Our target is a TPR repeat from Flavobacterium, possibly one domain of a larger protein: MKKIIFLFVMLFVGQITFAKDKDLLLKEARQFALDKDYNAAIQSYKAYVKIAKNDDLKDVYFEFANCYYKNNDSKMAVKTLKKSIKRYGLTEEDLIYNKVLDSKLSDITIAELYNDFTRLRNKYVTYQEKN

We start from this 77-residue minibinder: SLDELLKETIKESHKQLKKLAKENGVEYDEEEAESIMNSKESAAKQLRKFQIPALVALLDIEEAQERRGGGRSRRRQ

The two are predicted to dock like this:
């Protein structure tokens, strides 16, 4: 009983210390995506964007959303790109001309957000004025 | 066996994370964690994957705790 609790504490502490390394998280997310383990990739991208939230994450958000799309979750893929528009200023031009995003996901995102781009851009501008 | 011990550790960690997330009003991706635990992968692979949703939850818990007591350490400007 105590040995299980001790092992739990050691593994949890090691887990937290190791996993806070943002460079390792991104490397791991990309490796899971290459291995087509999109559930694991998504979790690693989630952790990465929380830790690296003050970096310019536009390109990472393309990779992240693409993982949702490849995992048959187009709703979350679009929602993820919406977050990038609001937080990092992703533009329609970025969606059209980027070299990372699946072109079908780009088309879906533009179609779904067609009437919302101005509103979402205004949220980004407001965010920039406060930060 | 080591495999059984590691899987029991993951199971106990999962229980504690559910409790802690609920107490702090934050999301913990229980569905993903349970999918990892129920997979046919080795305990070592389960642990490697489990640590990430655990980290995400713990980061959100830390942020939530800082907001509730957050004015204390940075109150003076």

The site is largely helical, with both greasy and charged patches. Binder helix 1 lies against the target's Ile4, Phe8 and Phe12, while helix 2 and a loop meet the target's Gln43. Helix 3 makes most of the contacts, covering hydrophobic side chains and forming salt bridges with target Lys20, Glu28, Asp37 and Lys50. Every structure and effect here comes from computation, and none from experiment.

Each trial alters the best design so far, which we call the working design, and is compared with it.

## Trial 1: A54G

With A54G, computed binding goes down sharply. Binder Ala54, in helix 3, has no steady target contact, and the variant cannot be placed reliably. Glycine makes a backbone more flexible, so it may loosen the main binding helix.

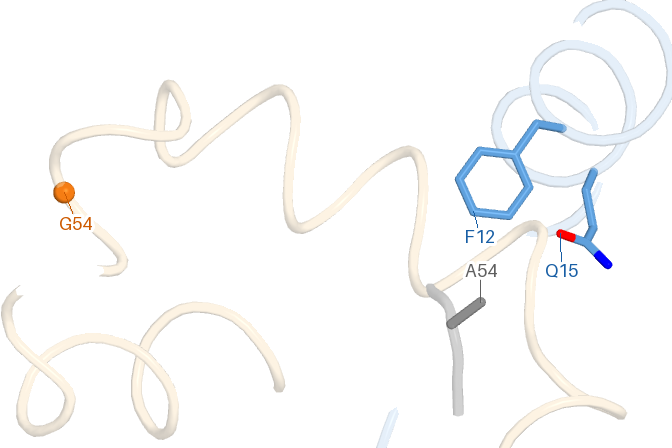
A54G overlaid on the earlier pose near Phe12 and Gln15, with the old side chain in gray, the new in orange and target residues in blue. Throughout, dashed lines are the polar contacts of just the one model drawn; some don't hold up in repeat predictions, and the text doesn't count them.

## Trial 2: Q51F

Q51F comes out behind in the prediction. Gln51, in binder helix 3, only brushes the target's Phe18. An aromatic ring might seem a natural partner, but the new complex is too uncertain to explain the loss.

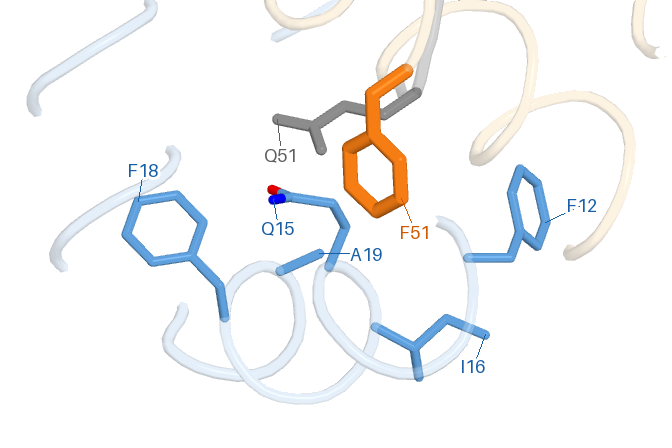
Q51F with target Phe12, Gln15, Ile16, Phe18 and Ala19.

## Trial 3: L6F, L55F, E62L

When L6F, L55F and E62L go in together, predicted affinity decreases greatly. Binder Leu6 has no regular partner, but Leu55 rests against target Ala19 and Leu25, and Glu62 pairs with target Lys20. No dependable pose emerges. Crowding at 55 and the lost charge at 62 are both plausible causes.

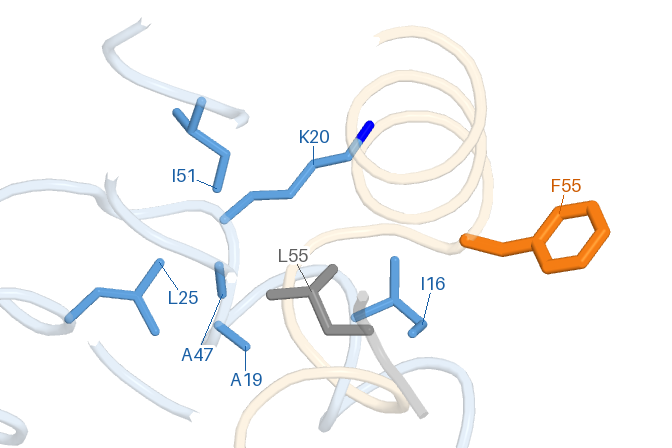
L55F overlaid on the earlier pose, among target Ile16, Ala19, Lys20 and Leu25.

## Trial 4: E32G

The predicted effect of E32G is negative. Glu32, in binder helix 2, leans on the target's Gln43. Glycine has no side chain to offer and may also weaken the helix, though the variant's placement is too doubtful to confirm either idea.

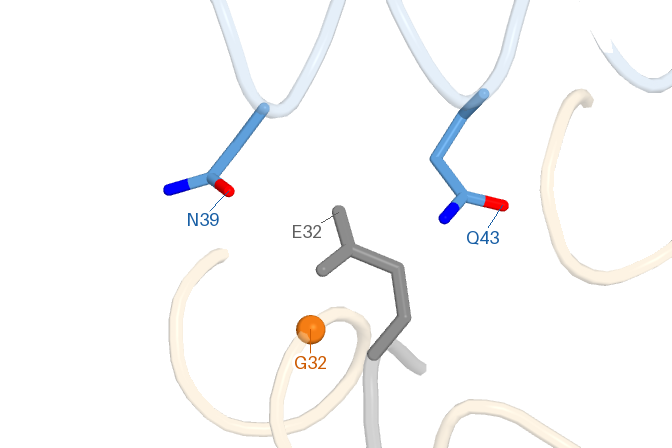
E32G beside target Asn39 and Gln43.

## Trial 5: E12Q, D29A, A54L

E12Q, D29A and A54L together leave computed binding about level. The binder's new Leu54 reaches target Leu11, Phe12 and Gln15, and its Gln12 grazes target Ile4 and Phe8, where neither old residue has a steady contact. Meanwhile, replacing the loop's Asp29 removes a hydrogen bond to target Gln43 and a salt bridge to target Lys46. Gains and losses may cancel, and we keep the starting sequence.

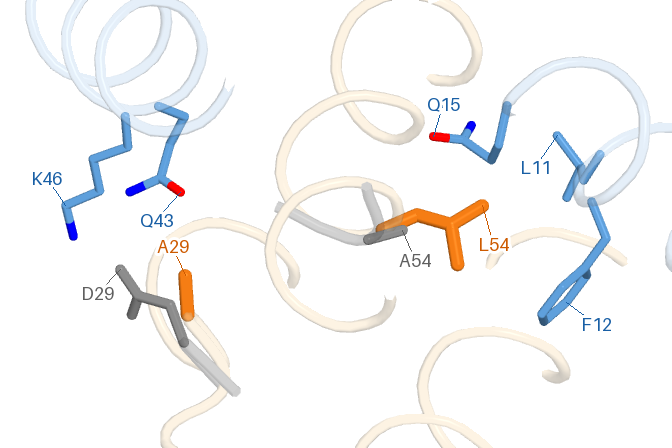
A54L and D29A with target Leu11, Phe12, Gln15, Gln43 and Lys46.

## Trial 6: E12W, A54S, L59I

The variant with E12W, A54S and L59I comes out far behind in the prediction, with no trustworthy pose. Of the original binder residues, only Leu59 has a steady partner, target Ile51. Serine and isoleucine suit helices less well than the residues they replace, so helix 3 may suffer, but the bulky tryptophan could also contribute.

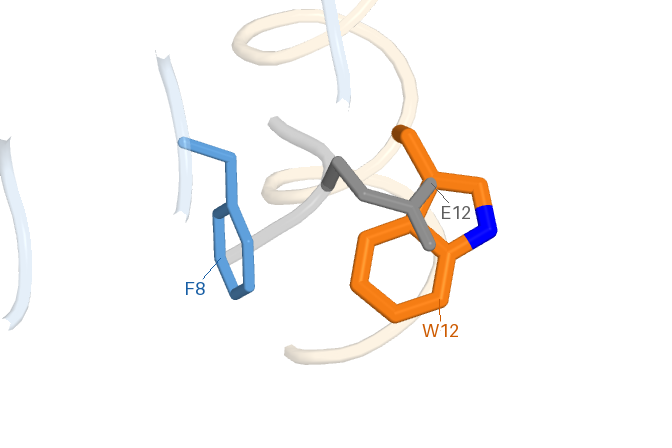
E12W overlaid on the earlier pose, next to target Phe8.

## Trial 7: L5M, S35R, L47F

With L5M, S35R and L47F, predicted affinity increases greatly. In binder helix 2, Arg35 now lies against target Asn39, a contact the short serine does not make. In helix 1, Met5 gives up leucine's contact with target Ile4, and position 47 in helix 3 has no steady partner before or after. Arginine's reach is a tempting explanation, but this trial cannot divide the credit. All three substitutions enter the working design.

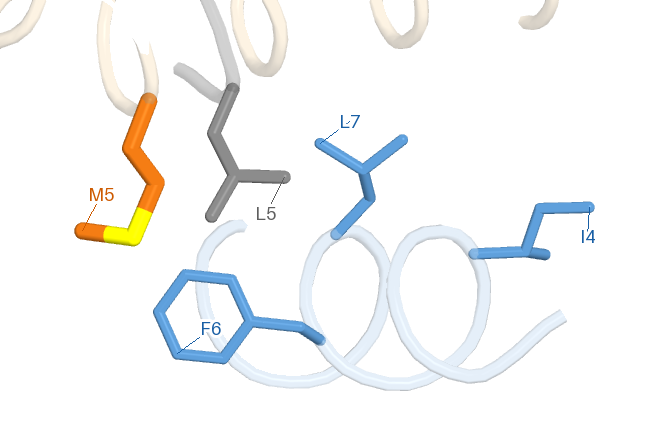
L5M near target Ile4, Phe6 and Leu7.

## Trial 8: K49N

K49N has a strongly negative predicted effect. Lys49, in binder helix 3, does two jobs: it presses against target Phe32 and forms a salt bridge with target Asp37. The variant's pose is unresolved, but short, neutral asparagine probably does neither job well.

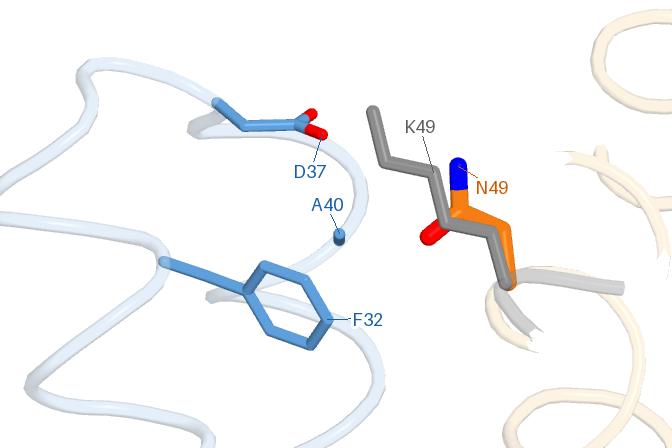
K49N with target Phe32, Asp37 and Ala40.

## Trial 9: K49R, Q51Y, L59I

Computed binding goes down steeply with K49R, Q51Y and L59I, all in helix 3. Beforehand, binder Lys49 meets target Phe32 and Asp37, Gln51 skims target Gly14 and Phe18, and Leu59 sits against target Lys50 and Ile51. Charge is preserved, so altered shape may be to blame, although we have no reliable structure and cannot single out one substitution.

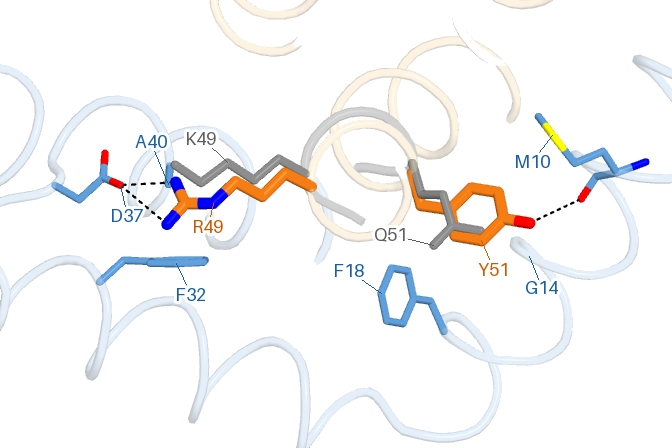
Q51Y and K49R with target Gly14, Phe18, Phe32 and Asp37.

## Trial 10: L58T

L58T falls far behind in the prediction. Binder Leu58 only just reaches target Gln15 in the working design, and the variant has no clear pose, so contacts do not explain the size of the loss. Threonine, polar and branched near the backbone, may sit poorly in helix 3.

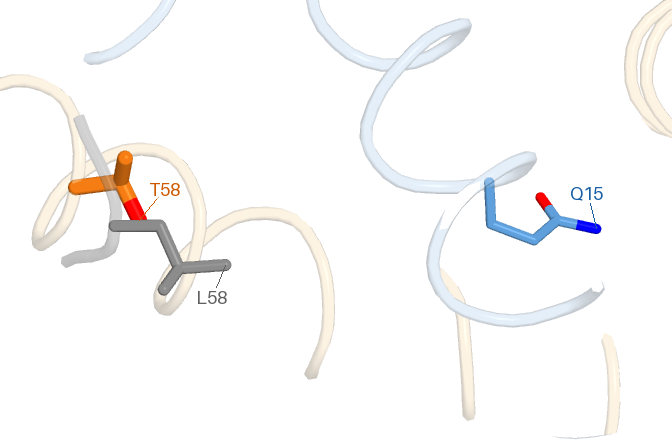
L58T beside target Gln15.

## Trial 11: R35L, I52Y, V56W

Combining R35L, I52Y and V56W decreases predicted affinity by a wide margin. Binder Arg35 normally touches target Asn39, Ile52 lies on target Phe18 and Gln43, and Val56 fits against target Lys46, Ala47 and Lys50. Large rings may overfill this face of helix 3, and leucine lacks arginine's reach. With the new arrangement uncertain, both remain inferences.

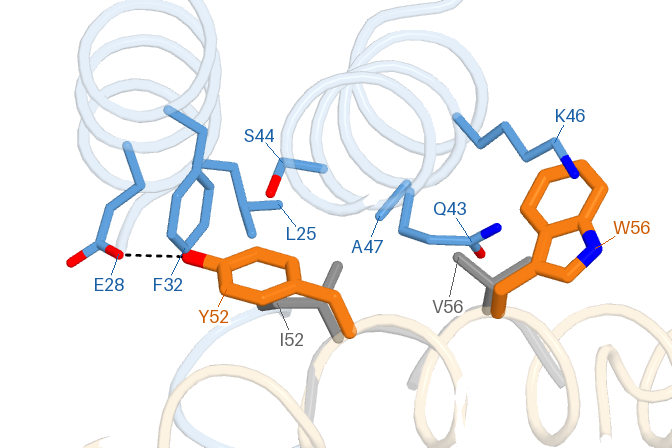
I52Y and V56W among target Leu25, Gln43, Lys46 and Ala47.

## Trial 12: E8K

The predicted effect of E8K is roughly neutral. Glu8, in binder helix 1, makes glancing contact with target Lys3, and the new lysine has no lasting partner. Tolerance of a charge reversal suggests a peripheral position. The working design keeps Glu8.

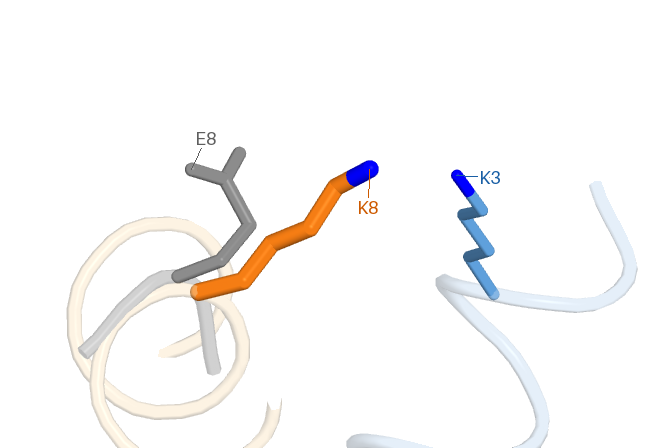
E8K near target Lys3.

## Trial 13: T9V, R35S, V56P

T9V, R35S and V56P send computed binding far down, leaving no convincing pose. They replace binder residues that touch target Leu7, target Asn39 and the patch around target Ala47, respectively. Proline lacks the backbone hydrogen that helices use for bonding and could distort helix 3, but its effect is mixed with the other two.

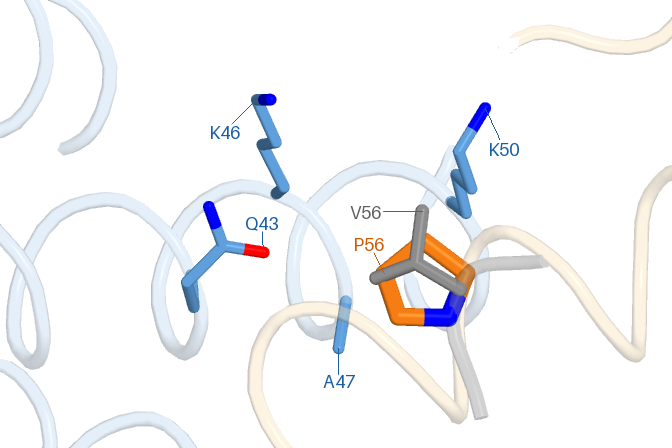
V56P overlaid on the earlier pose, with target Gln43, Lys46, Ala47 and Lys50.

## Trial 14: R35K

With R35K alone, predicted affinity decreases sharply. Binder Arg35 rests on target Asn39, whereas lysine holds no steady contact. Positive charge is apparently not enough, and arginine's longer reach and flat guanidinium group may be what suit this spot. This supports a role for Arg35 in the gain of trial 7.

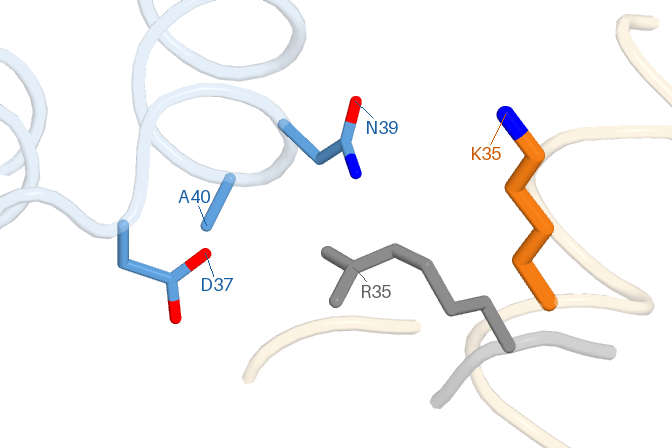
R35K with target Asp37, Asn39 and Ala40.

## Trial 15: T9R, V56W, D60N

For T9R, V56W and D60N, the predicted effect is large and negative. Binder Thr9 against target Leu7 and binder Val56 near target Ala47 both give way to much bigger residues. Binder Asp60 loses the charge that pairs it with target Lys50. Any of these could hurt, and the complex is too poorly defined to tell us which.

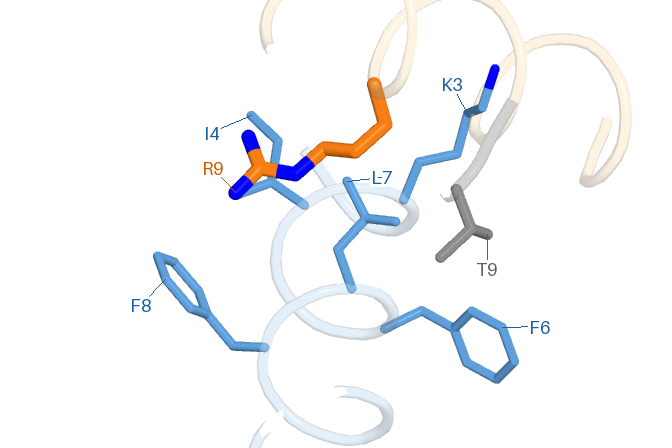
T9R overlaid on the earlier pose, near target Lys3, Ile4, Leu7 and Phe8.

## Trial 16: M5S, D29L, K49F

M5S, D29L and K49F together come out far behind in the prediction, without a settled pose. Binder Met5 has no steady contact to lose, but Asp29 bonds to target Gln43 and Lys46, and Lys49 pairs with target Asp37. Phenylalanine might suit target Phe32, yet it cannot form a salt bridge. Trials 5 and 8 make position 49 the likelier culprit, without proving it.

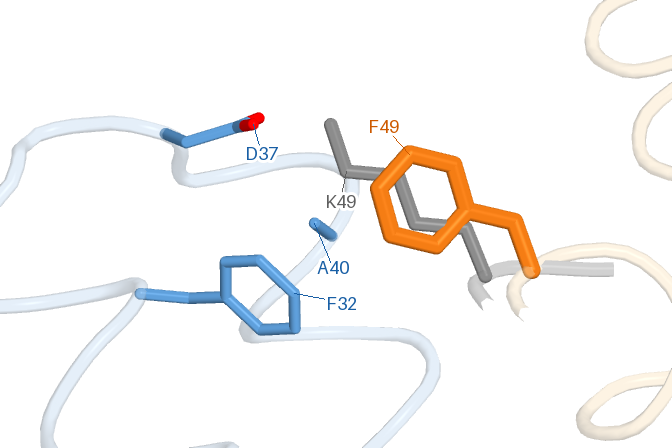
K49F with target Phe32, Asp37 and Ala40.

## Trial 17: P53L

With P53L, computed binding goes up. Both proline and leucine at this helix 3 position touch target Gln43, but the pose shifts. Binder Thr9 moves from target Leu7 to Phe8, while binder Glu12 and Ser13 pick up target Val9 and Phe12, respectively. Binder Asp29 loses its salt bridge to target Lys46, and binder Leu55 leaves target Gln15. Removing proline may make helix 3 more regular and let the binder reseat itself. The working design takes this substitution.

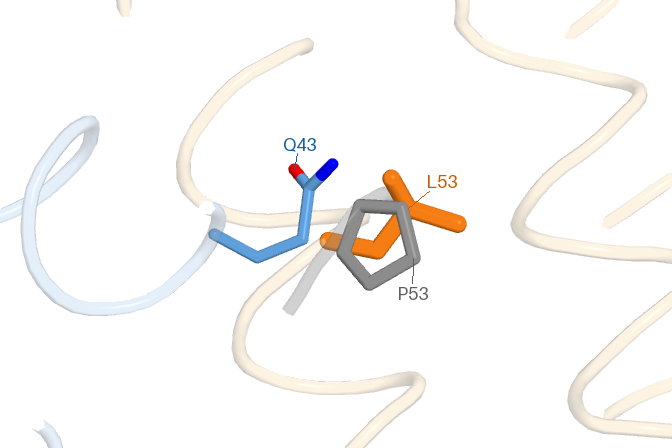
P53L beside target Gln43.

## The resulting design and what the target wants

The best design overall carries L5M, S35R, L47F and P53L. It comes out far ahead of the start in the prediction, with a confidently modelled interface.

Here is its sequence: SLDEMLKETIKESHKQLKKLAKENGVEYDEEEAERIMNSKESAAKQFRKFQILALVALLDIEEAQERRGGGRSRRRQ

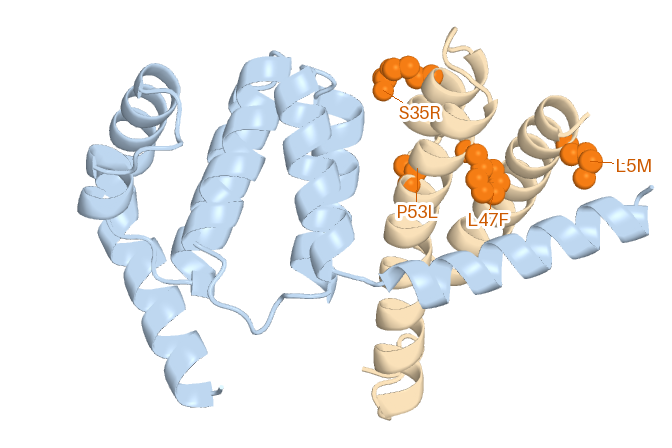
The whole final complex, with the target in pale blue, the binder in pale orange and the side chains that differ from the start as orange spheres.

The predictions favor an intact helix 3 with a broad hydrophobic surface. In the final model, binder Phe47, Phe50, Gln51 and Ala54 gather around target Phe12. Binder Ile52, Leu55, Val56, Leu58 and Leu59 cover a stretch that includes target Ile16, Leu25, Ala47 and Ile51, and leucine is preferred to proline at binder position 53. Helix 1 adds Met5 and Thr9 against target Phe8.

Among the polar contacts, single substitutions give the strongest support to binder Arg35 against target Asn39 and binder Lys49 against target Phe32 and Asp37. Binder Asp29 and Glu32 meet target Gln43. Binder Arg48, Asp60 and Glu62 offer opposite charges to target Glu28, Lys50 and Lys20, though none of these salt bridges is tested alone.

The predictions argue against glycine at binder positions 32 and 54, lysine at 35, asparagine at 49, phenylalanine at 51 and threonine at 58. Aromatic rings at 52, 55 and 56, and proline at 56, also look risky, though that evidence comes only from combined substitutions. At those positions, the favored design keeps medium-sized aliphatic side chains.